Biochemist: The target is a bacterial TonB C-terminal domain-containing protein: MHLPGLVSLLLLSAPALAAEPAAQPPAPTSQAQDKAAFEAELQRNLEAIDKRVDSNTLLPCGNPPLRPVRISGEDLQFAPKRLARLYEDETTYMIRCTIKADGKATGCVMLKPGLGLDAKNVDTIKQWRFKPAMYKDTPVATTCTLFGALKPRPSN

The starting minibinder is: MSLLKNFPGGNPLQFPVQLVDEKGRLVTIEPDPFNGTVTIEVEGKEYKIPVTEEQMEKIFKNDVEAFLVFKPLVEEALKKYDKEQ

Modelled complex:
């Protein structure tokens, strides 16, 4: 496939009378080729899944182009005794939740080993509100793995 | 491993993510940075494939790097799945 605009840019970027052959239009790097191949493969996969999806389908969070965003609610907080047992470089947790089409989180499971969801954090999650994932301009439910910082709970 | 340090200037790929293989099968991918594995699920079966720290860092760097790590892992899992059928 030859793109006339690309050829024109190549010719314009090579005012060869300036004796800059090394400034000729750059060939794609291996990283640029890998990126193009990835983007093409991702697009084909999204289209293939698209044929299988309706508004009632629960999607993996990484698939919809408009992904859920938490718009209100507090960060989780953890007992200082629990955090004191972690290595210095352990600064995050992962939680997997269903983010419903109405923007509420349900079914959350703590994925960081040795760290659970206590009742205060369950209540915090109940107050979370998300802009939900959008699929063809329709809110859809997703399963999401969310990251957060390991913050100490005050008053302990 | 500090996963949040590996999101330079952009949104990371969110997980899990689902792909379709050449045979039309749904393949679900979720990294586990705490155990150093990537879980590949196909047709109800899970394959936990170990990855290096460098591969895990790439997974959380951006979606291009993540996908380049995932592709051979998915192929490995599908080969195992196909042999078990």
């Amino acid at each position: 496939m030859h793109l006339p605009g690309l050829v024109s840019l190549l010719l314009l970027s090579a005012p060869a009378l300036a004796a800059e052959p090394a400034a000729q239009p750059p060939a794609p790097t291996s990283q640029a080729q890998d990126k193009a191949a990835f983007e093409a493969e991702l697009q084909r996969n999204l289209e293939a899944i698209d044929k299988r999806v309706d508004s009632n389908t629960l999607l993996p969070c990484g698939n919809p182009p408009l992904r859920p965003v938490r718009i209100s609610g507090e960060d989780l907080q953890f007992a200082p005794k629990r955090l004191a047992r972690l290595y210095e470089d352990e600064t995050t947790y992962m939680i997997r939740c269903t983010i419903k089409a109405d923007g509420k989180a349900t079914g959350c499971v703590m994925l960081k080993p040795g760290l659970g969801l206590d009742a205060k954090n369950v209540d915090t999650i109940k107050q979370w509100r998300f802009k939900p994932a959008m699929y063809k301009d329709t809110p859809v439910a997703t399963t999401c793995t969310l990251f957060g910082a390991l913050k100490p709970r005050p008053s302990n | 491993m500090s996963l949040l340090k590996n999101f330079p200037g952009g949104n990371p790929l969110q997980f899990p993510v689902q792909l379709v293989d050449e045979k039309g099968r749904l393949v679900t991918i979720e990294p586990d940075p705490f155990n150093g594995t990537v879980t590949i699920e196909v047709e109800g079966k899970e394959y936990k494939i170990p990855v290096t720290e460098e591969q895990m860092e790439k997974i959380f760097k951006n979606d291009v790097e993540a996908f380049l790590v995932f592709k051979p892992l998915v192929e490995e899992a599908l080969k195992k799945y196909d042999k078990e059928q």

Structural biologist: Every structure here, and every gain, loss or lack of change, is computed rather than measured.

Biochemist: Binder Asn6 has no steady contact, and its loop companion Leu13 grazes target Arg67. If we make p.Asn6Lys and p.Leu13Pro, do we lose predicted affinity?

Structural biologist: No, we are predicted to gain it, and this becomes the working design. Neither residue adds a contact, but the pose shifts and binder Lys71 loses its salt bridge to target Glu41. Proline may stiffen the loop, though the contacts don't explain the gain.

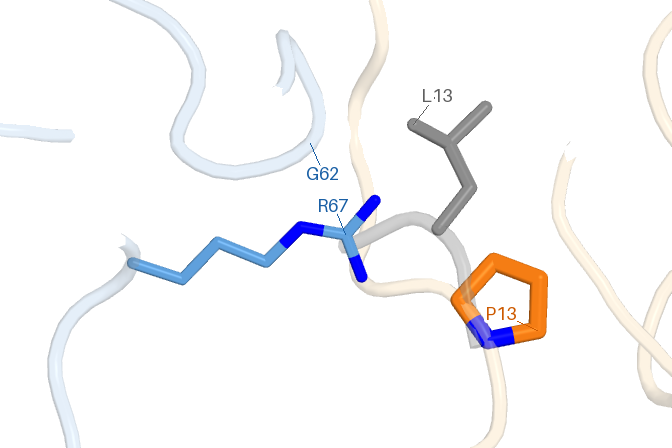
Mutation p.Leu13Pro, with the old side chain gray, the new one orange, and target Gly62 and Arg67 blue. Dashes in these pictures mark polar contacts in a single prediction; some don't hold up in repeat predictions, and the text doesn't count them.

Biochemist: Binder Met1 brushes target Asp89, while Gln18, in the binder's first strand, meets target Pro60 and Asn63. Would p.Met1Arg with p.Gln18Leu compromise the modelled hold?

Structural biologist: Unlikely; it is predicted to tighten, so both mutations carry forward. Arg1 forms a salt bridge with target Asp89 and a backbone hydrogen bond with Glu90. Leu18 keeps the old contacts, adding a backbone hydrogen bond with target Asn45 and packing against Ile49. Charge pairing, nonpolar burial or both could be responsible.

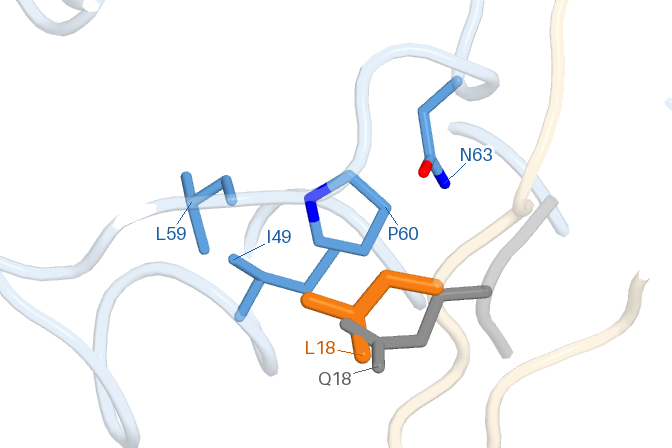
Mutation p.Gln18Leu beside target Ile49, Leu59, Pro60 and Asn63.

Biochemist: Binder Phe15 pairs backbones with target Thr145 and rests against Phe147. Does p.Phe15Leu, with the reversal p.Leu18Gln, reduce the predicted hold?

Structural biologist: Yes, greatly, and the binder cannot be placed reliably. Earlier designs dock with Gln18, so losing the aromatic ring may contribute alongside losing leucine's packing.

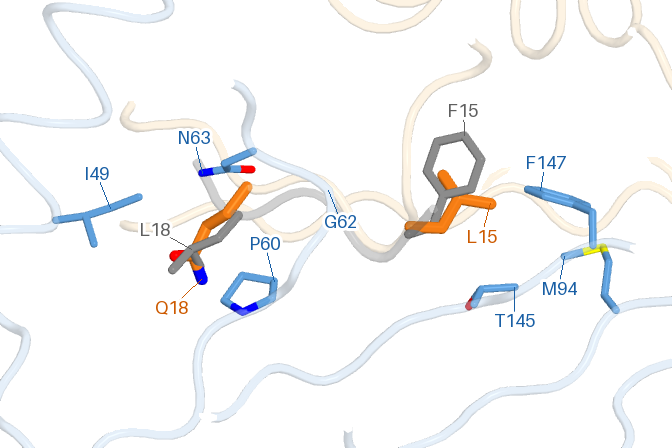
Mutations p.Phe15Leu and p.Leu18Gln with target Ile49, Pro60, Thr145 and Phe147.

Biochemist: Binder Phe7 lies against target Thr92, Phe147, Gly148 and Ala149. Binder Gln14 touches target Arg67 and hydrogen-bonds to the Pro68 backbone. With p.Phe7Leu and p.Gln14Pro, do we lose predicted affinity?

Structural biologist: No, computed affinity rises, and both join the working design. Leu7 keeps only target Thr92, while Pro14 sits against target Cys61 and Arg67. Proline may preorganize the loop, but neither mutation is tested alone.

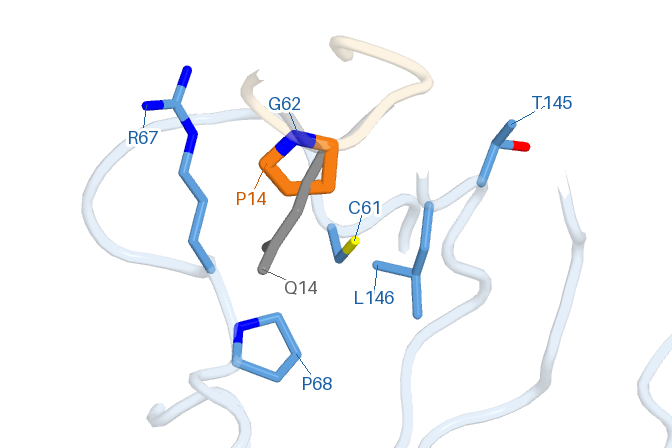
Mutation p.Gln14Pro near target Cys61, Arg67 and Pro68.

Biochemist: Binder Leu18 covers target Ile49 and Pro60, while binder Leu19 skims target Glu41, Arg44 and Asn45. Would p.Leu18Ile with p.Leu19Ile compromise the modelled hold?

Structural biologist: Yes, severely. Ile18 loses target Ile49 and the Asn45 hydrogen bond, and binder Val20 loses target Arg44 and Ile49. Branching nearer the backbone may stop this strand from seating closely.

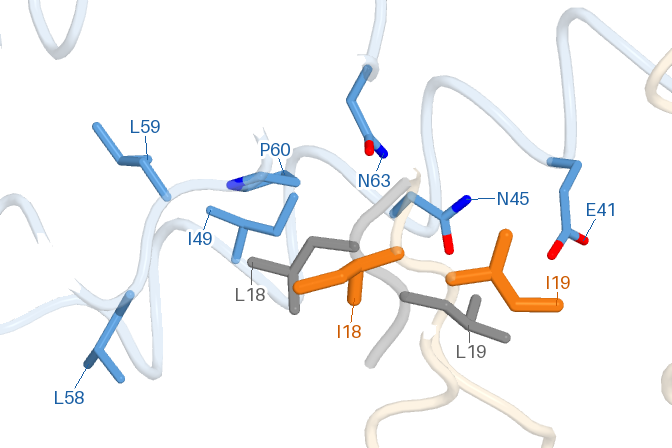
Mutations p.Leu18Ile and p.Leu19Ile with target Glu41, Asn45, Ile49 and Pro60.

Biochemist: Binder Arg25 just reaches target Arg52, and Leu78, in the binder's second helix, has no steady target contact. Does p.Arg25Lys with p.Leu78Arg reduce the predicted hold?

Structural biologist: Yes, sharply, leaving no dependable pose. Replacing a helical leucine with a charged residue might disturb the binder's own fold.

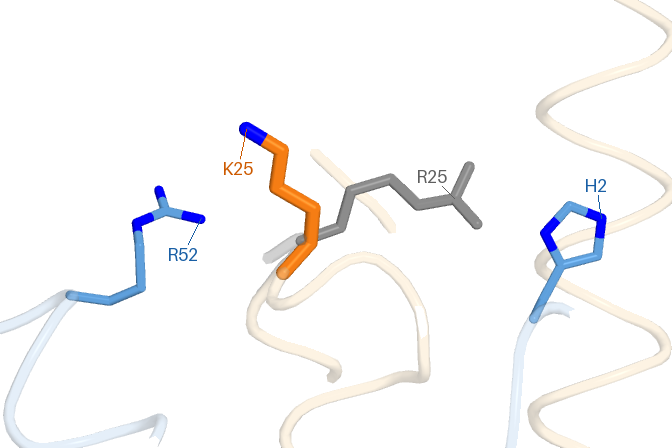
Mutation p.Arg25Lys, overlaid on the earlier pose, near target His2 and Arg52.

Biochemist: Binder Leu26 leans on target Arg52, while binder Asp82 has no lasting target partner. If we make p.Leu26Phe and p.Asp82Pro, do we lose predicted affinity?

Structural biologist: Yes, computed affinity falls, even though Phe26 keeps target Arg52 and adds Ala48. Proline lacks a backbone amide hydrogen, so it may fray the binder's second helix.

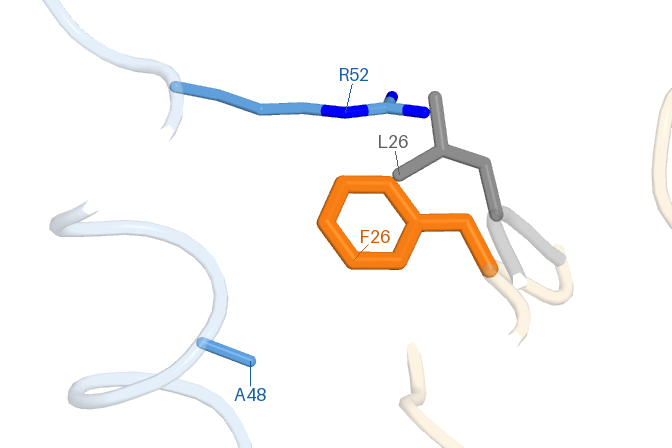
Mutation p.Leu26Phe beside target Ala48 and Arg52.

Biochemist: Binder Leu7 touches target Thr92, and binder Phe34 nestles among target Tyr93, Met94, Lys112 and Pro113. Would p.Leu7Asn with p.Phe34His compromise the modelled hold?

Structural biologist: Yes, badly, and the binder's placement becomes uncertain. Both loop residues turn more polar, which probably suits these packing sites poorly.

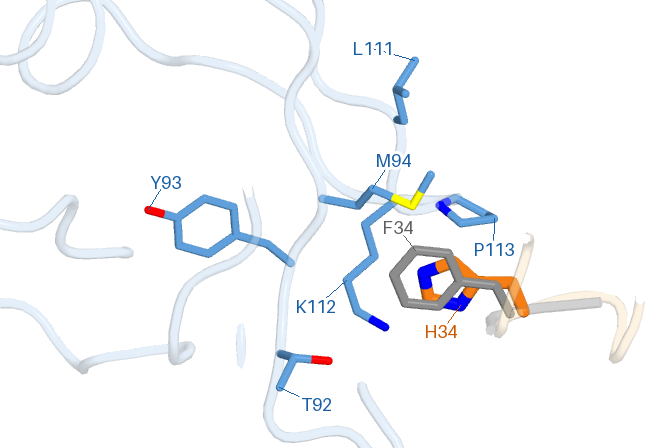
Mutation p.Phe34His, overlaid on the earlier pose, among target Tyr93, Met94, Lys112 and Pro113.

Biochemist: Binder Phe15 and Pro16 pair backbones with target Thr145 and Gly62, respectively. Does p.Phe15Leu with p.Pro16Val reduce the predicted hold?

Structural biologist: Yes, greatly. The pose shifts and both pairings vanish; Leu15 instead bonds to the backbone of target Asn63, which Val16 only grazes. The original side chains probably position the loop for its backbone hydrogen bonds.

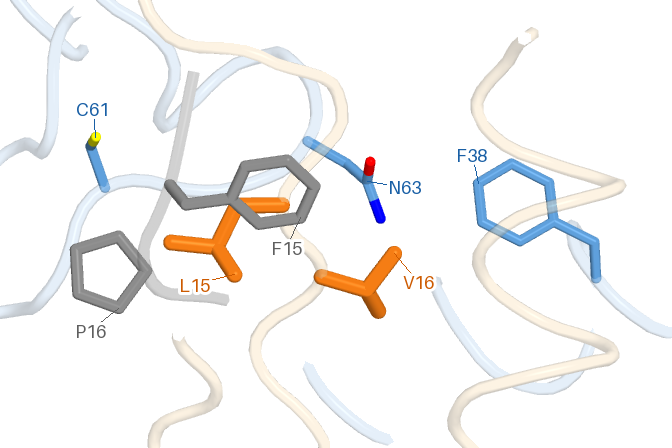
Mutations p.Phe15Leu and p.Pro16Val near target Phe38, Cys61 and Asn63, with the old binder overlaid on the new pose.

Biochemist: Binder Glu30 hydrogen-bonds to target Thr145, and binder Phe67 lies against Ala37, Phe38 and Glu41 on a target helix. With p.Glu30Phe and p.Phe67Val, do we lose predicted affinity?

Structural biologist: Yes, a great deal, and no trustworthy pose emerges. Phenylalanine cannot replace glutamate's hydrogen bond, and valine may be too short to cover the helix.

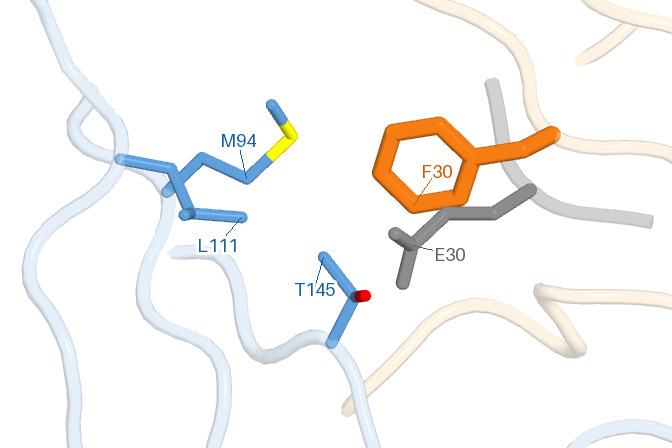
Mutation p.Glu30Phe near target Met94, Leu111 and Thr145.

Biochemist: Binder Lys6 brushes target Thr91. Would p.Lys6Glu, with p.Phe67Ile at that same helix contact, compromise the modelled hold?

Structural biologist: Yes, severely. The binder shifts, and Ile67 retains only target Phe38. The broad ring seems useful, though Glu6 might also be repelled by target Asp89 and Glu90.

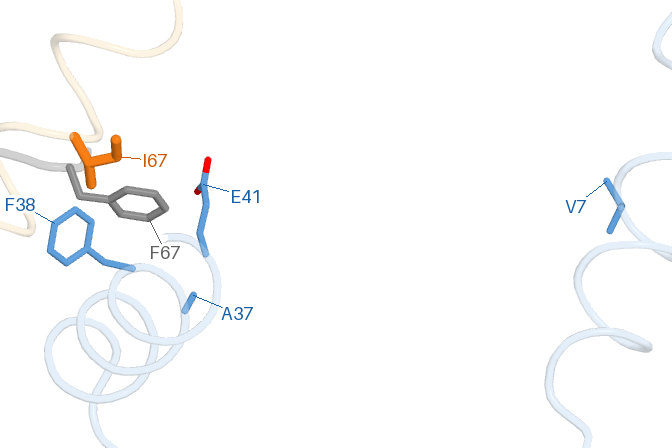
Mutation p.Phe67Ile beside target Ala37, Phe38 and Glu41.

Biochemist: Binder Val17 rests on target Gly62, and binder Leu26 on target Arg52. Does p.Val17Arg with p.Leu26Phe reduce the predicted hold?

Structural biologist: Yes, sharply. In a shifted pose, Arg17 finds no steady partner, while Phe26 meets target Ile49, Arg52 and Thr57. Arginine may fit poorly against the target's loop, but Phe26 appears in another losing variant and could share the blame.

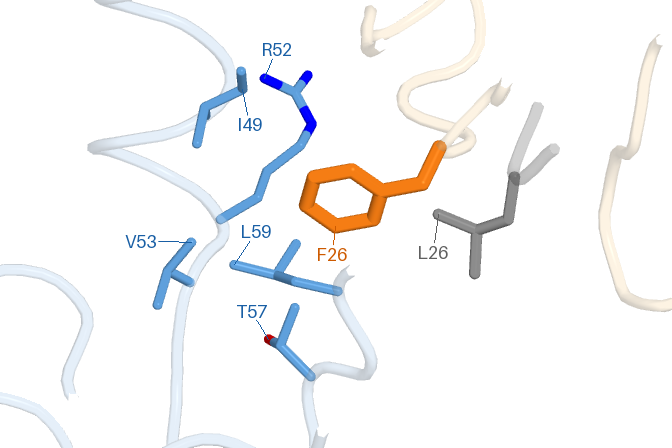
Mutation p.Leu26Phe among target Ile49, Arg52 and Thr57.

Biochemist: Binder Val64 sits against target Asp34, Lys35 and Phe38. If we make p.Val64Glu, plus p.Lys6Thr at the light contact with target Thr91, do we lose predicted affinity?

Structural biologist: Yes, computed affinity falls steeply. Thr6 still grazes target Thr91, but Glu64 keeps only target Lys35. A carboxylate probably sits badly beside target Asp34 and the Phe38 ring.

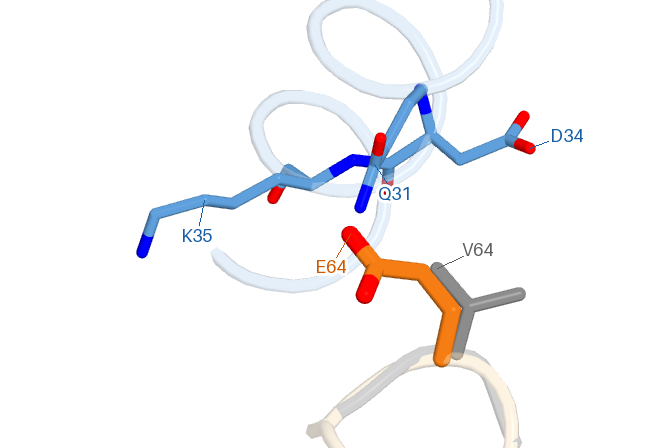
Mutation p.Val64Glu near target Gln31, Asp34 and Lys35, with the old binder overlaid on the new pose.

Biochemist: Binder Leu19 skims target Glu41, Arg44 and Asn45, and binder Asp82 has no steady contact. Would p.Leu19Lys with p.Asp82Leu compromise the modelled hold?

Structural biologist: Yes, heavily, despite a new salt bridge from Lys19 to target Glu41. Binder Val20 loses its backbone hydrogen bond with target Arg44. The bridge may not repay the cost of stripping water from the charges, and Leu82 could affect the fold.

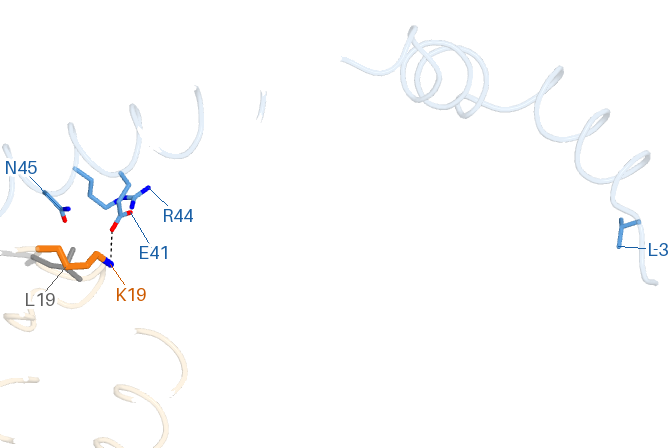
Mutation p.Leu19Lys beside target Glu41, Arg44 and Asn45.

Biochemist: Binder Pro14 contacts target Cys61 and Arg67, and binder Pro33 contacts target Met94 and Phe147. Does p.Pro14Ser with p.Pro33Trp reduce the predicted hold?

Structural biologist: Yes, greatly. Ser14 keeps both partners, but Trp33 and binder Phe15 each lose target Phe147. Removing the prolines may loosen the loops, or tryptophan may be too bulky.

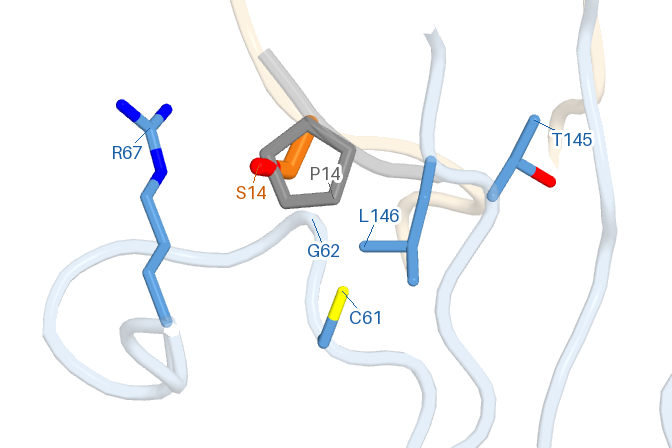
Mutation p.Pro14Ser near target Cys61, Gly62 and Arg67.

Biochemist: Binder Lys23 has no steady target partner, whereas binder Val64 meets target Asp34, Lys35 and Phe38. With p.Lys23Glu and p.Val64Gly, do we lose predicted affinity?

Structural biologist: Yes, by a wide margin. Gly64 hardly reaches those residues. Glycine removes the packing side chain and may destabilize the helix, although the charge reversal could also matter.

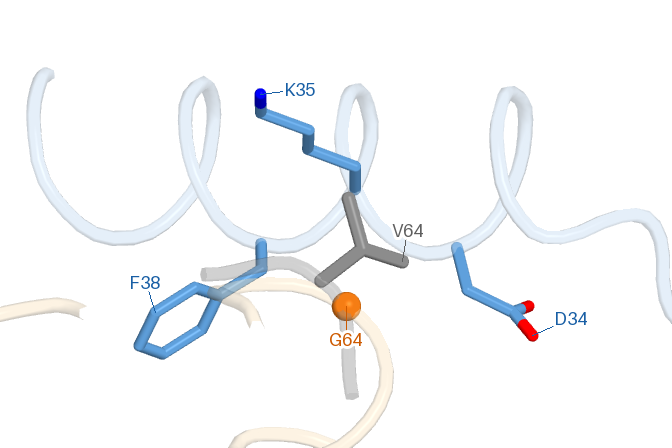
Mutation p.Val64Gly beside target Asp34, Lys35 and Phe38.

Biochemist: Binder Asp21 lightly touches target Arg44, and binder Leu78 makes no lasting target contact. Would p.Asp21Glu with p.Leu78Ala compromise the modelled hold?

Structural biologist: Yes, severely, with no reliable docking. Both variants that replace Leu78 end this way, suggesting that it supports the fold, though neither isolates it.

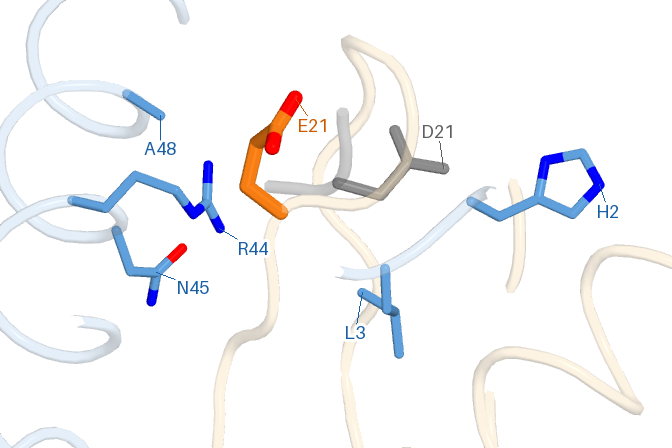
Mutation p.Asp21Glu, overlaid on the earlier pose, near target Arg44, Asn45 and Ala48.

Biochemist: Binder Pro14 rests against target Cys61 and Arg67, and binder Leu19 brushes the target helix around Asn45. Does p.Pro14Glu with p.Leu19Ile reduce the predicted hold?

Structural biologist: Yes, sharply, and the pose is too uncertain to read contacts from. A looser loop or a poorly seated strand would each fit the earlier variants.

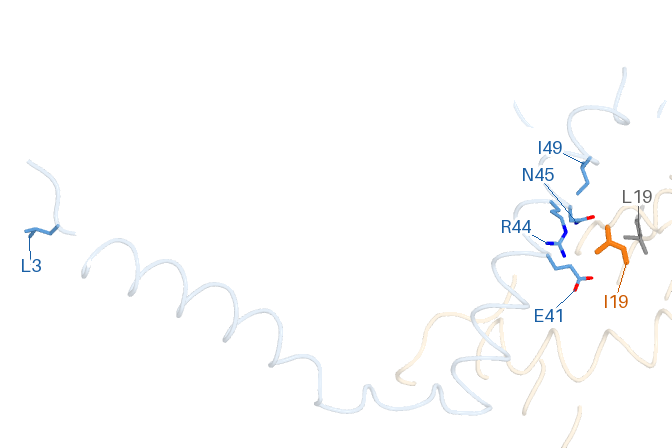
Mutation p.Leu19Ile near target Glu41, Arg44 and Asn45.

Biochemist: Which design comes out best overall?

Structural biologist: The working design carrying p.Met1Arg, p.Asn6Lys, p.Phe7Leu, p.Leu13Pro, p.Gln14Pro and p.Gln18Leu. It is predicted to bind far better than the start, with a confidently modelled interface: RSLLKKLPGGNPPPFPVLLVDEKGRLVTIEPDPFNGTVTIEVEGKEYKIPVTEEQMEKIFKNDVEAFLVFKPLVEEALKKYDKEQ

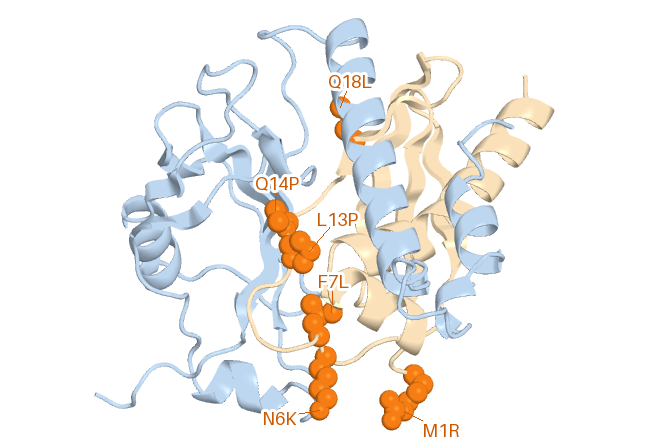
The final complex, with the target pale blue, the binder pale orange, and side chains that differ from the start as orange spheres.

Biochemist: What does this target want from a binder?

Structural biologist: The predictions favor backbone hydrogen bonds supported by nonpolar packing, though paired mutations make each preference an inference. In the binder's loop, they favor rigid Pro14 and Pro16 around aromatic Phe15, meeting target Pro60 to Gly62, Thr145 and Phe147. In its first strand, they favor compact Val17, then Leu18 and Val20 against target Asn45 and Ile49.

Elsewhere, they favor binder Pro33 and aromatic Phe34 around target Met94, and nonpolar Val64 and aromatic Phe67 around target Phe38. Binder Glu30 supplies a hydrogen bond to target Thr145, while binder Lys5, Glu43 and Asp63 pair with target Asp89, Arg52 and Arg67, respectively. The binder's Arg1 salt bridge does not persist in the final model.

The predictions disfavor shrinking those aromatic residues, replacing those prolines, putting charge into nonpolar contacts, or disturbing likely supports of the fold such as binder Leu78. They give little reason to chase an extra contact at the expense of the existing backbone fit.